# Editing a nanobody against TagF

The target is TagF, a type VI secretion system-associated protein from Pseudomonadota.

Target sequence: MSMVAPIFQAETAVGWYGKIPAAGDFVMRQLPYPLLRAWERWMQSGLNALRQQGAQMLSQHYAVAPAWNFLLPAGLGCDAVQLGCLAPSHDRVGRHYPLAAILGVPPAEFDNALLEGAAPFYRQVGEAILGAVRQGLSVEQLSDRLAAVPGDWRGRPPRGGAGDILAVLEPGAGDQGLAWPELSLSFDARGATGFWWTHQGDGAPLQTHTHNGEPDDALFARLFGPQRGDVS

Starting nanobody, numbered sequentially rather than by an antibody scheme: QVQLQESGGGLVQAGGSLRLSCAASGSLSNIIGLDWDRQAPGKQRELVATITRGGTTYYADSVKGRFTISRDNAKNTVYLQMNSLKPEDTAVYYCNALKEISLLRVKYYWGQGTQVTVSS

Predicted complex (target, then binder):
């Protein structure tokens, strides 16, 4: 029997929160409140810290930073593994604030083998996020795009039958895997290390970063601040 | 439009208790959640306690077992009962709320804060 099951109902697994250029208010869908508050607190603290480093930090670095995919272990804001994408954004009048899209998976239902099929998820989530931030999608269009991201890639049959093994090990799966191929070997769903890498949908070069513990101002500055000495 | 007003702060000796209140003027319908945050001088604001629309509560590790958040819907008021107070609890305490203002759109509301000072 497959141990993989969706965290939420089959159609709606990805929640999101932040600002988009098409809206004047914060926008949000389907995040448990403690998770939303953990993200809000971190993102606001990180923006404040960057702003305090200089009047031009947000315009010169934050606003032009790439979108970042993430994979976070359970216990960093909620008791779930978090997969998603985070992008620098702003509202209709230009007030800076990021946009985050987040899928939570209970650690008991998470297996690193799920990462073998995660590339389409990250591609679609990142495309929806960038559509809202860079292409002017409305709140309703963003909602529709994220609702259309398939949640069923986590429900693929486990390897065990002849066809199941071949499907999981198909050469195309490896070719369409995550941009960070060692991720499935390194991630610990109950550990403390989060994994961040740039979304590849617009030709941006790959950057990778690991962070131990809860997100803090240093992580925010690494993702969206001045890029000095890549240590990955 | 919602306005939040904190009260109940003051000076208390270590080991003592205080009860903070956060009264809302305006509708709290469609509230997603309510928090108490605090900020000590020279430090960043931190979460102290959360209560969701459904009544689920969450606490920072530093206050777990000593503080209790609660809500009285009839009075549009959120409380923070603070027991076994320590000098490191000294801070300005802020009440805030997140409200769904229309489909897919949300807004935060913040109080002006109330000072809590715990003397040794």
């Amino acid at each position: 029997m497959s141990m993989v099951a969706p965290i939420f109902q089959a159609e709606t697994a990805v929640g999101w929160y932040g600002k988009i250029p098409a809206a004047g208010d914060f926008v949000m869908r389907q995040l448990p409140y403690p998770l939303l508050r953990a993200w809000e607190r971190w993102m606001q603290s990180g923006l404040n810290a960057l702003r305090q480093q200089g009047a031009q930090m947000l315009s010169q670095h934050y606003a032009v930073a790439p979108a970042w995919n993430f994979l976070l272990p359970a216990g960093l804001g909620c008791d779930a593994v978090q997969l998603g994408c985070l992008a620098p954004s702003h509202d209709r009048v230009g007030r800076h604030y990021p946009l985050a899209a987040i899928l939570g998976v209970p650690p008991a239902e998470f297996d690193n083998a799920l990462l073998e099929g995660a590339a389409p998820f990250y591609r679609q989530v990142g495309e929806a996020i960038l559509g809202a931030v860079r292409q002017g999608l409305s709140v309703e269009q963003l909602s529709d795009r994220l609702a259309a991201v398939p949640g069923d890639w986590r429900g693929r049959p486990p390897r065990g039958g002849a066809g199941d093994i071949l499907a999981v090990l198909e050469p195309g799966a490896g070719d369409q895997g995550l941009a960070w191929p060692e991720l499935s070997l390194s991630f610990d769903a109950r550990g403390a290390t989060g994994f961040w890498w740039t979304h590849q949908g617009d030709g941006a070069p790959l950057q990778t970063h690991t962070h131990n513990g809860e997100p803090d101002d240093a992580l925010f500055a690494r993702l969206f601040g001045p890029q000095r000495g890549d240590v990955s | 439009q919602v306005q939040l007003q904190e009260s109940g702060g003051g000076l208390v000796q270590a080991g003592g208790s205080l009860r903070l209140s956060c009264a809302a003027s305006g509708s709290l319908s469609n509230i997603i959640g309510l928090d108490w945050d605090r900020q000590a001088p020279g430090k960043q604001r931190e979460l102290v306690a959360t209560i969701t629309r459904g009544g689920t509560t969450y606490y920072a590790d530093s206050v777990k077992g000593r503080f209790t958040i609660s809500r009285d819907n009839a009075k549009n008021t959120v409380y923070l009962q603070m027991n076994s107070l320590k000098p490191e609890d000294t801070a300005v305490y802020y009440c805030n709320a997140l409200k769904e203002i229309s489909l897919l759109r949300v807004k935060y509301y913040w109080g002006q804060g109330t000072q809590v000072t715990v003397s040794s």

All structures and binding outcomes here are computed predictions, not measurements.

## Round 1: L to Y at position 104, K to R at position 107

In the binder's CDR3, L104 rests against target W16, R29 and V139 and shares a backbone hydrogen bond with target M28. K107 has no stable partner. What do tyrosine and arginine do here?

Result: Predicted affinity rises, and both edits enter the baseline. Y104 keeps the leucine's contacts, reaches target E140 and S143, and hydrogen-bonds to S143. R107 forms a salt bridge with target D25. Either new polar link could explain the gain.

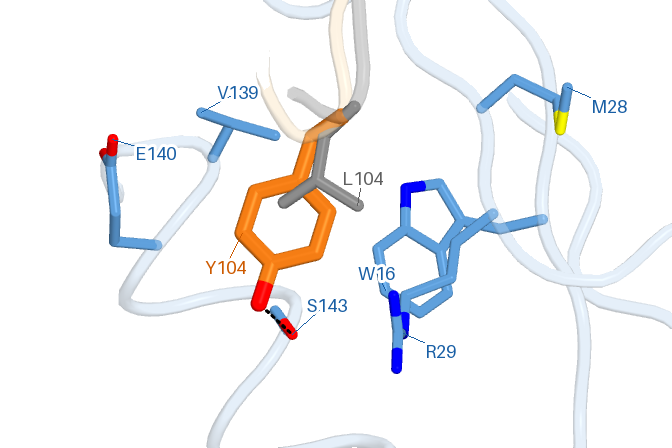
L to Y at position 104 beside target W16, M28, R29, V139, E140 and S143, with the old side chain gray, the new one orange and target residues blue. In every panel, a dashed line is a polar contact in that particular model; the text goes by what most predictions agree on, which may be fewer bonds.

## Round 2: G to S at position 33, R to Y at position 105

The backbone of G33, in CDR1, hydrogen-bonds to target Y33. Binder R105 only grazes target D25, F26 and V139. How do a small polar side chain and an aromatic ring fare?

Result: The modelled interface deteriorates sharply, so the baseline stays. S33 touches target Y33 without the hydrogen bond, and Y105 lies against target A23, D25, V27 and V139. Binder I32, D35 and Y58 each lose packing, which suggests a disturbance beyond the edited sites.

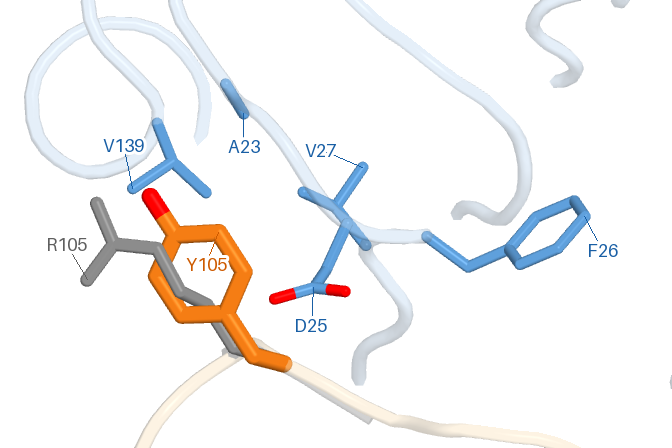
R to Y at position 105, with target A23, D25, F26, V27 and V139.

## Round 3: T to N at position 52, Y to I at position 59

These CDR2 residues make only glancing contact, T52 with target Y33 and Y59 with target M3. Does replacing them matter?

Result: The variant is a poorer predicted binder and is dropped. N52 settles against target Y33, I59 has no lasting contact, and binder Y108 loses its packing with target Y17. These small shifts offer no clear explanation.

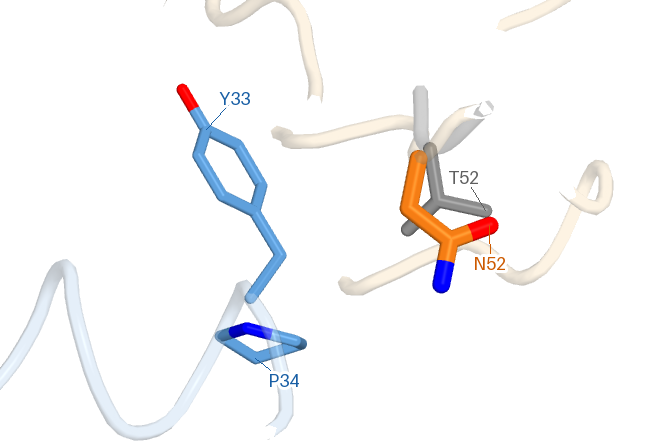
T to N at position 52, with target Y33 and P34.

## Round 4: Y to H at position 58, L to I at position 103

Binder Y58 leans on target P6 and P34, while L103 in CDR3 has no regular contact. What follows from a smaller ring and a reshaped aliphatic side chain?

Result: Predicted affinity falls, and neither edit is kept. Neither H58 nor I103 holds on to the target. Aromatic rings stack well on proline, so losing that packing may contribute, but the second edit prevents a firm assignment.

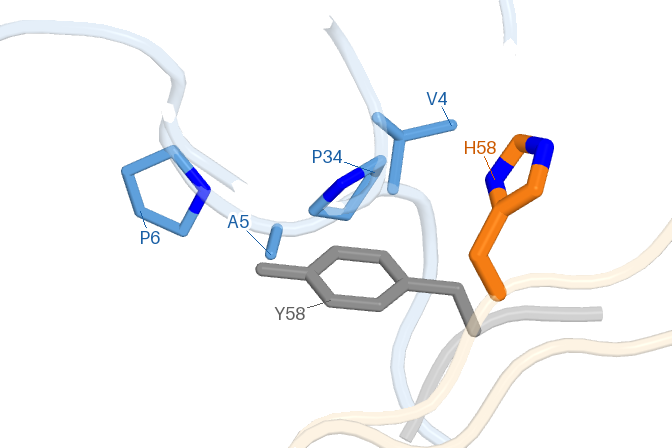
Y to H at position 58, with target V4, A5, P6 and P34.

## Round 5: I to Y at position 101, R to E at position 105

Binder I101 sits against target D25, and R105 skims the same area. What happens with a ring at one site and a reversed charge at the other?

Result: This design is predicted to bind more weakly and is set aside. Y101 still meets target D25, while E105 brushes target A23, F26, V27 and V139. A negative charge near the target's acidic D25 and E140 is a plausible cost.

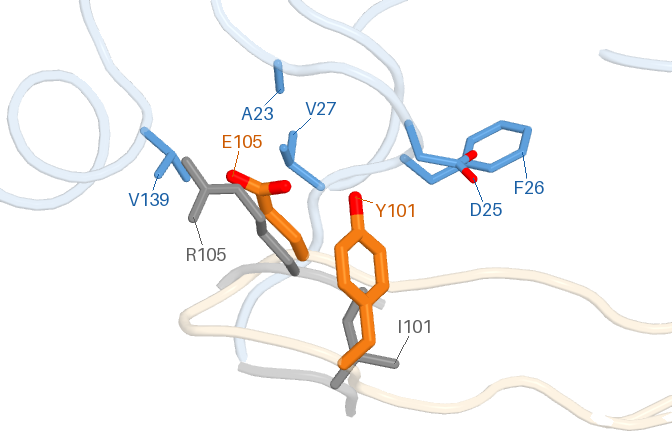
R to E at position 105 and I to Y at position 101, with target A23, D25, F26, V27 and V139.

## Round 6: L to W at position 103, V to I at position 106

Binder L103 has no consistent partner. V106 nestles against target F26 and M28 and pairs its backbone with F26. How does CDR3 respond to more bulk?

Result: Predicted affinity decreases, leaving the baseline unchanged. W103 reaches target R29, V139, E140 and S143, with a backbone hydrogen bond to R29, and I106 adds target Y17 and L36. However, binder Y104 loses target W16, I101 loses D25 and I32 loses M28. The larger residues may gain their contacts by displacing neighbours.

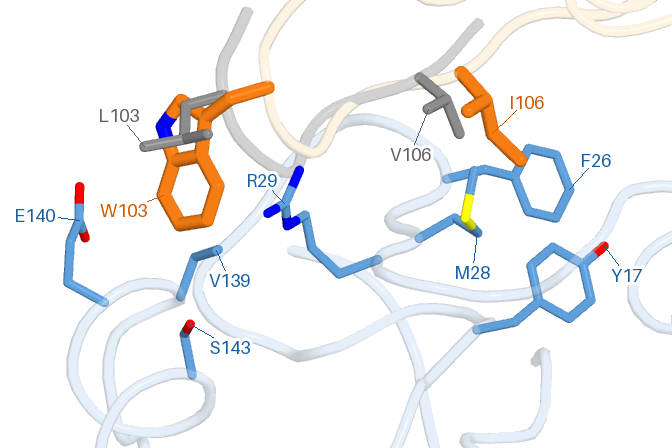
V to I at position 106 and L to W at position 103, with target Y17, F26, M28, R29, V139, E140 and S143.

## Round 7: Y to N at position 59, L to Q at position 103

Binder Y59 just reaches target M3, and L103 makes no persistent contact. Do polar amides change anything?

Result: Predicted affinity is about the same, and the baseline stands. N59 brushes target S2, M3 and V4, and Q103 finds no partner. Binder G33 loses its hydrogen bond to target Y33 with little apparent cost. Both edited sites seem peripheral.

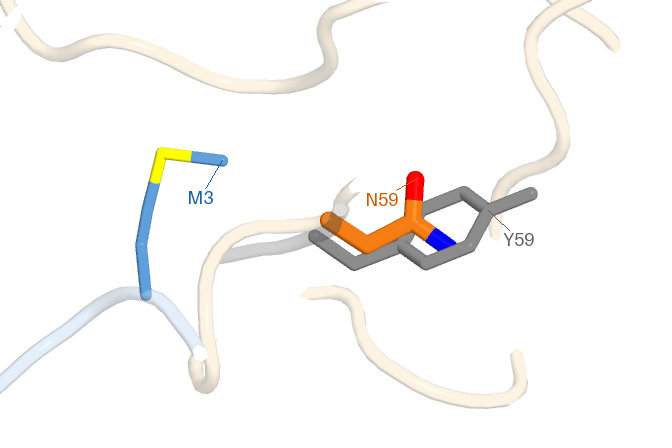
Y to N at position 59, with target M3.

## Round 8: L to I at position 34, Y to D at position 58

Binder L34 in CDR1 hardly meets target Y33, while Y58 covers target P6 and P34. What comes of isoleucine and a short acidic residue?

Result: The modelled interface holds about level, and the edits are not adopted. I34 stays marginal, D58 only grazes target P34, and binder T52 moves against target Y33. The ring at 58 therefore looks dispensable here, so its loss alone is a doubtful explanation for round 4.

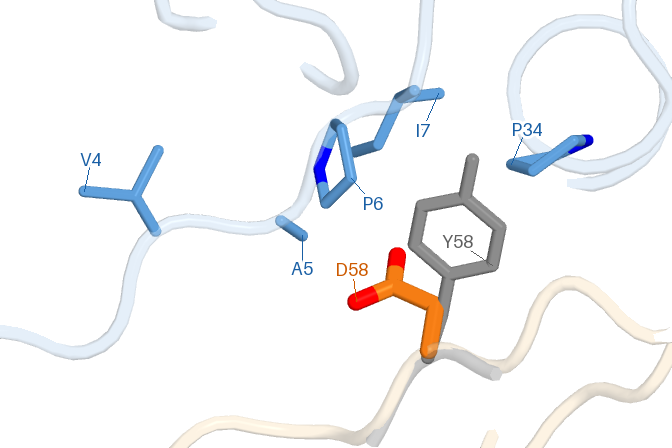
Y to D at position 58, with target V4, A5, P6, I7 and P34.

## Round 9: I to Y at position 32, D to M at position 35

In CDR1, I32 contacts target M28 and Y33. D35 touches target Y33 and R37, hydrogen-bonding to the first and forming a salt bridge with the second. Can larger, uncharged residues take over?

Result: Predicted affinity falls steeply, and the pair is discarded. Y32 keeps the isoleucine's partners, but M35 merely rests on target Y33. Methionine cannot supply the carboxylate's hydrogen bond or salt bridge, which is the likeliest cause, though position 32 changes too.

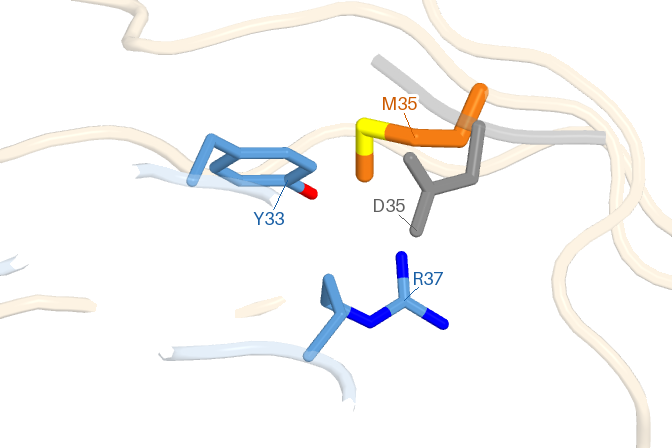
D to M at position 35, with target Y33 and R37.

## Round 10: N to D at position 96, R to Y at position 107

In CDR3, N96 lies at the fringe of target Y33 and R37, and R107 pairs with target D25. What is the effect of adding a negative charge and removing a positive one?

Result: The variant is a much poorer predicted binder and is not carried forward. D96 forms a salt bridge with target R37, and binder D37 gains one with target R41, but Y107 has no stable contact. Losing the link to D25 may be costly, or D96 may crowd negative charge beside binder D35 and D37.

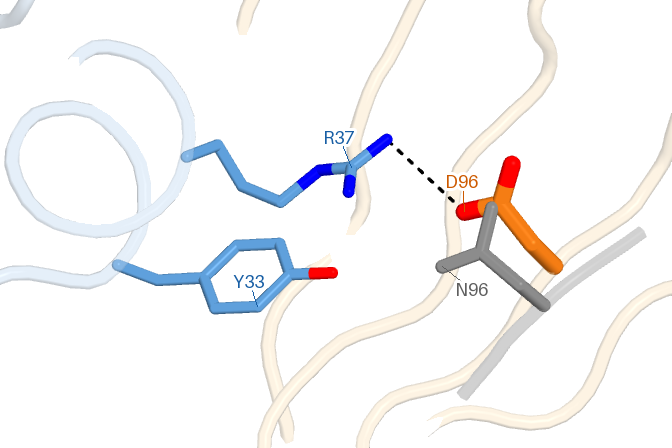
N to D at position 96, with target Y33 and R37.

## Round 11: D to Y at position 35, V to W at position 106

Binder D35 makes polar links to target Y33 and R37, and V106 fits against target F26 and M28. What do large aromatic residues do in these places?

Result: The modelled interface deteriorates severely, and the baseline is retained. The prediction gives no reliable binding arrangement, so new contacts cannot be read. Loss of the aspartate and crowding at 106 are both plausible, in line with rounds 9 and 6.

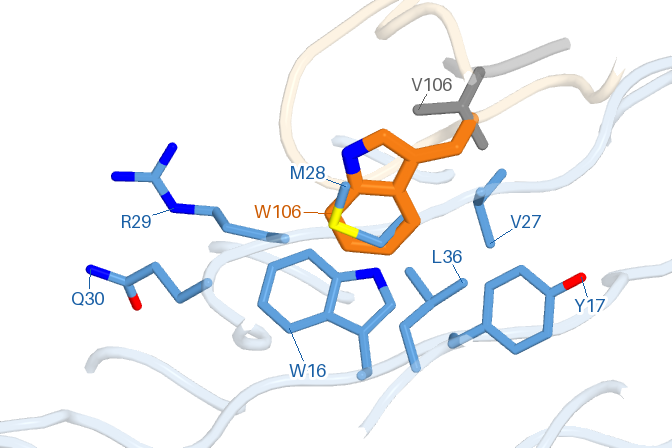
V to W at position 106, laid onto the earlier design's pose, with target W16, Y17, V27, M28, R29, Q30 and L36.

## Round 12: R to S at position 53, Y to R at position 108

R53 in CDR2 has no regular partner. Y108 in CDR3 touches target Y17, F26, R37 and E40 and hydrogen-bonds to Y17. How do serine and arginine compare?

Result: The design is predicted to bind more tightly and becomes the baseline. S53 stays out of contact. R108 forms a salt bridge with target E40 and a hydrogen bond to target Y33, while lying against the like-charged target R37. Those new links probably outweigh the repulsion and the lost ring contacts, although neither edit is tested alone.

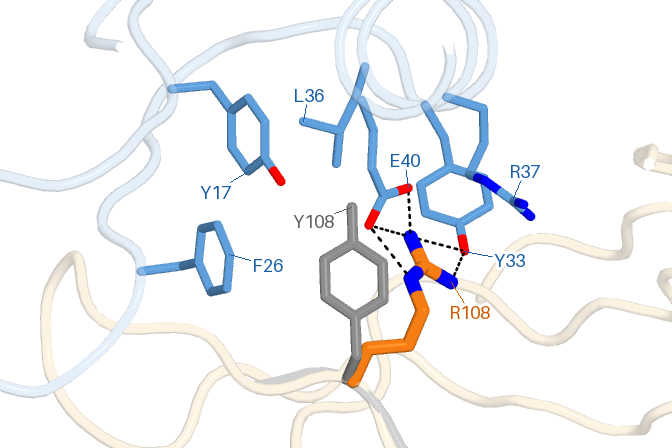
Y to R at position 108, with target Y17, F26, Y33, L36, R37 and E40.

## Round 13: G to M at position 33, T to M at position 50

Binder G33 now only skims target Y33, while T50 in CDR2 sits against it. What do two long, flexible side chains bring?

Result: Predicted affinity decreases, so neither edit stays. Both methionines contact target Y33 and R37, and M50 also reaches P34. Binder D35 loses its hydrogen bond and packing with target Y33, suggesting that together they crowd it out.

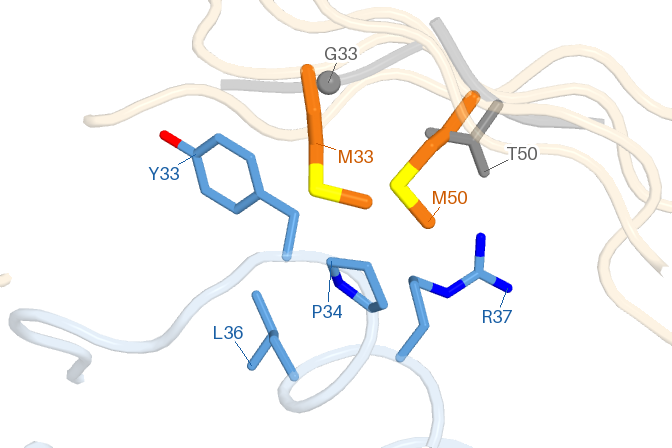
T to M at position 50 and G to M at position 33, with target Y33, P34, L36 and R37.

## Round 14: G to I at position 33, R to S at position 105

Binder G33 is in slight contact with target Y33, and in this baseline R105 forms a salt bridge with target E140. What happens when one grows and the other shrinks?

Result: Predicted affinity is essentially unchanged, as is the baseline. The nanobody shifts on the target. I33 meets target F8 and Y33, and S105 grazes target D25, F26 and V27. Binder E100 gains a salt bridge with target R29, while I32 and L98 lose target Y33. Gains and losses seem to cancel.

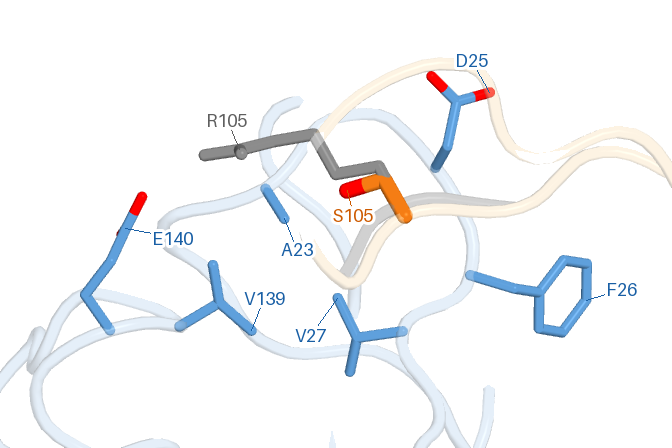
R to S at position 105, with target A23, D25, F26, V27, V139 and E140.

## Round 15: G to A at position 33, G to D at position 54

Binder G33 makes little contact with target Y33, and G54 in CDR2 has no steady partner. What does giving each glycine a side chain do?

Result: The modelled interface improves, and both edits are kept. A33 rests against target Y33, while D54 finds no lasting contact. A methyl group may fill the gap without disturbing its neighbours, though an indirect effect of D54 is possible.

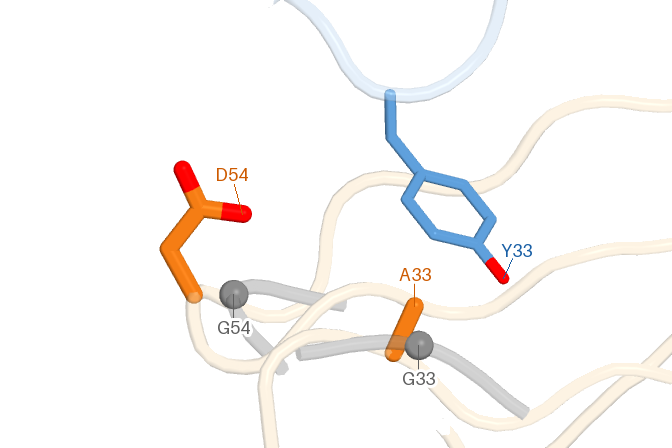
G to A at position 33 and G to D at position 54, with target Y33.

## The resulting design

The best design combines the edits of rounds 1, 12 and 15. It is a far better predicted binder than the starting nanobody, and its interface is modelled with confidence.

Final sequence: QVQLQESGGGLVQAGGSLRLSCAASGSLSNIIALDWDRQAPGKQRELVATITSDGTTYYADSVKGRFTISRDNAKNTVYLQMNSLKPEDTAVYYCNALKEISLYRVRRYWGQGTQVTVSS

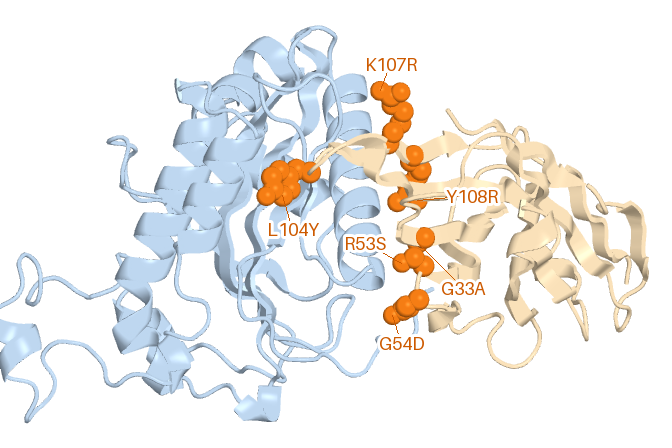
The whole final complex, with the target pale blue, the binder pale orange and side chains that differ from the start as orange spheres.

## What TagF wants from a binder

The predictions favor a binder that surrounds target Y33 and offers acidic partners to target R37. Binder I32, A33, T50, T52 and L98 enclose the tyrosine. Binder D35 hydrogen-bonds to it and joins framework D37 in pairing with the arginine. Alanine is the best-supported choice at binder position 33, though isoleucine is tolerated in a shifted pose.

In CDR3, they favor backbone pairing with target F26 and M28, made by a compact V106 and by Y104, whose hydroxyl can reach target S143. Arginines suit the target's acidic residues: binder R107 meets D25, R108 meets E40, and the more replaceable R105 meets E140.

The predictions disfavor variants that replace binder D35, enlarge V106, remove the charge at 107, or put methionine at both 33 and 50. Every edit comes paired with another, so these preferences are inferences. Across the rounds, added contacts tend to disappoint when they come at the expense of existing ones.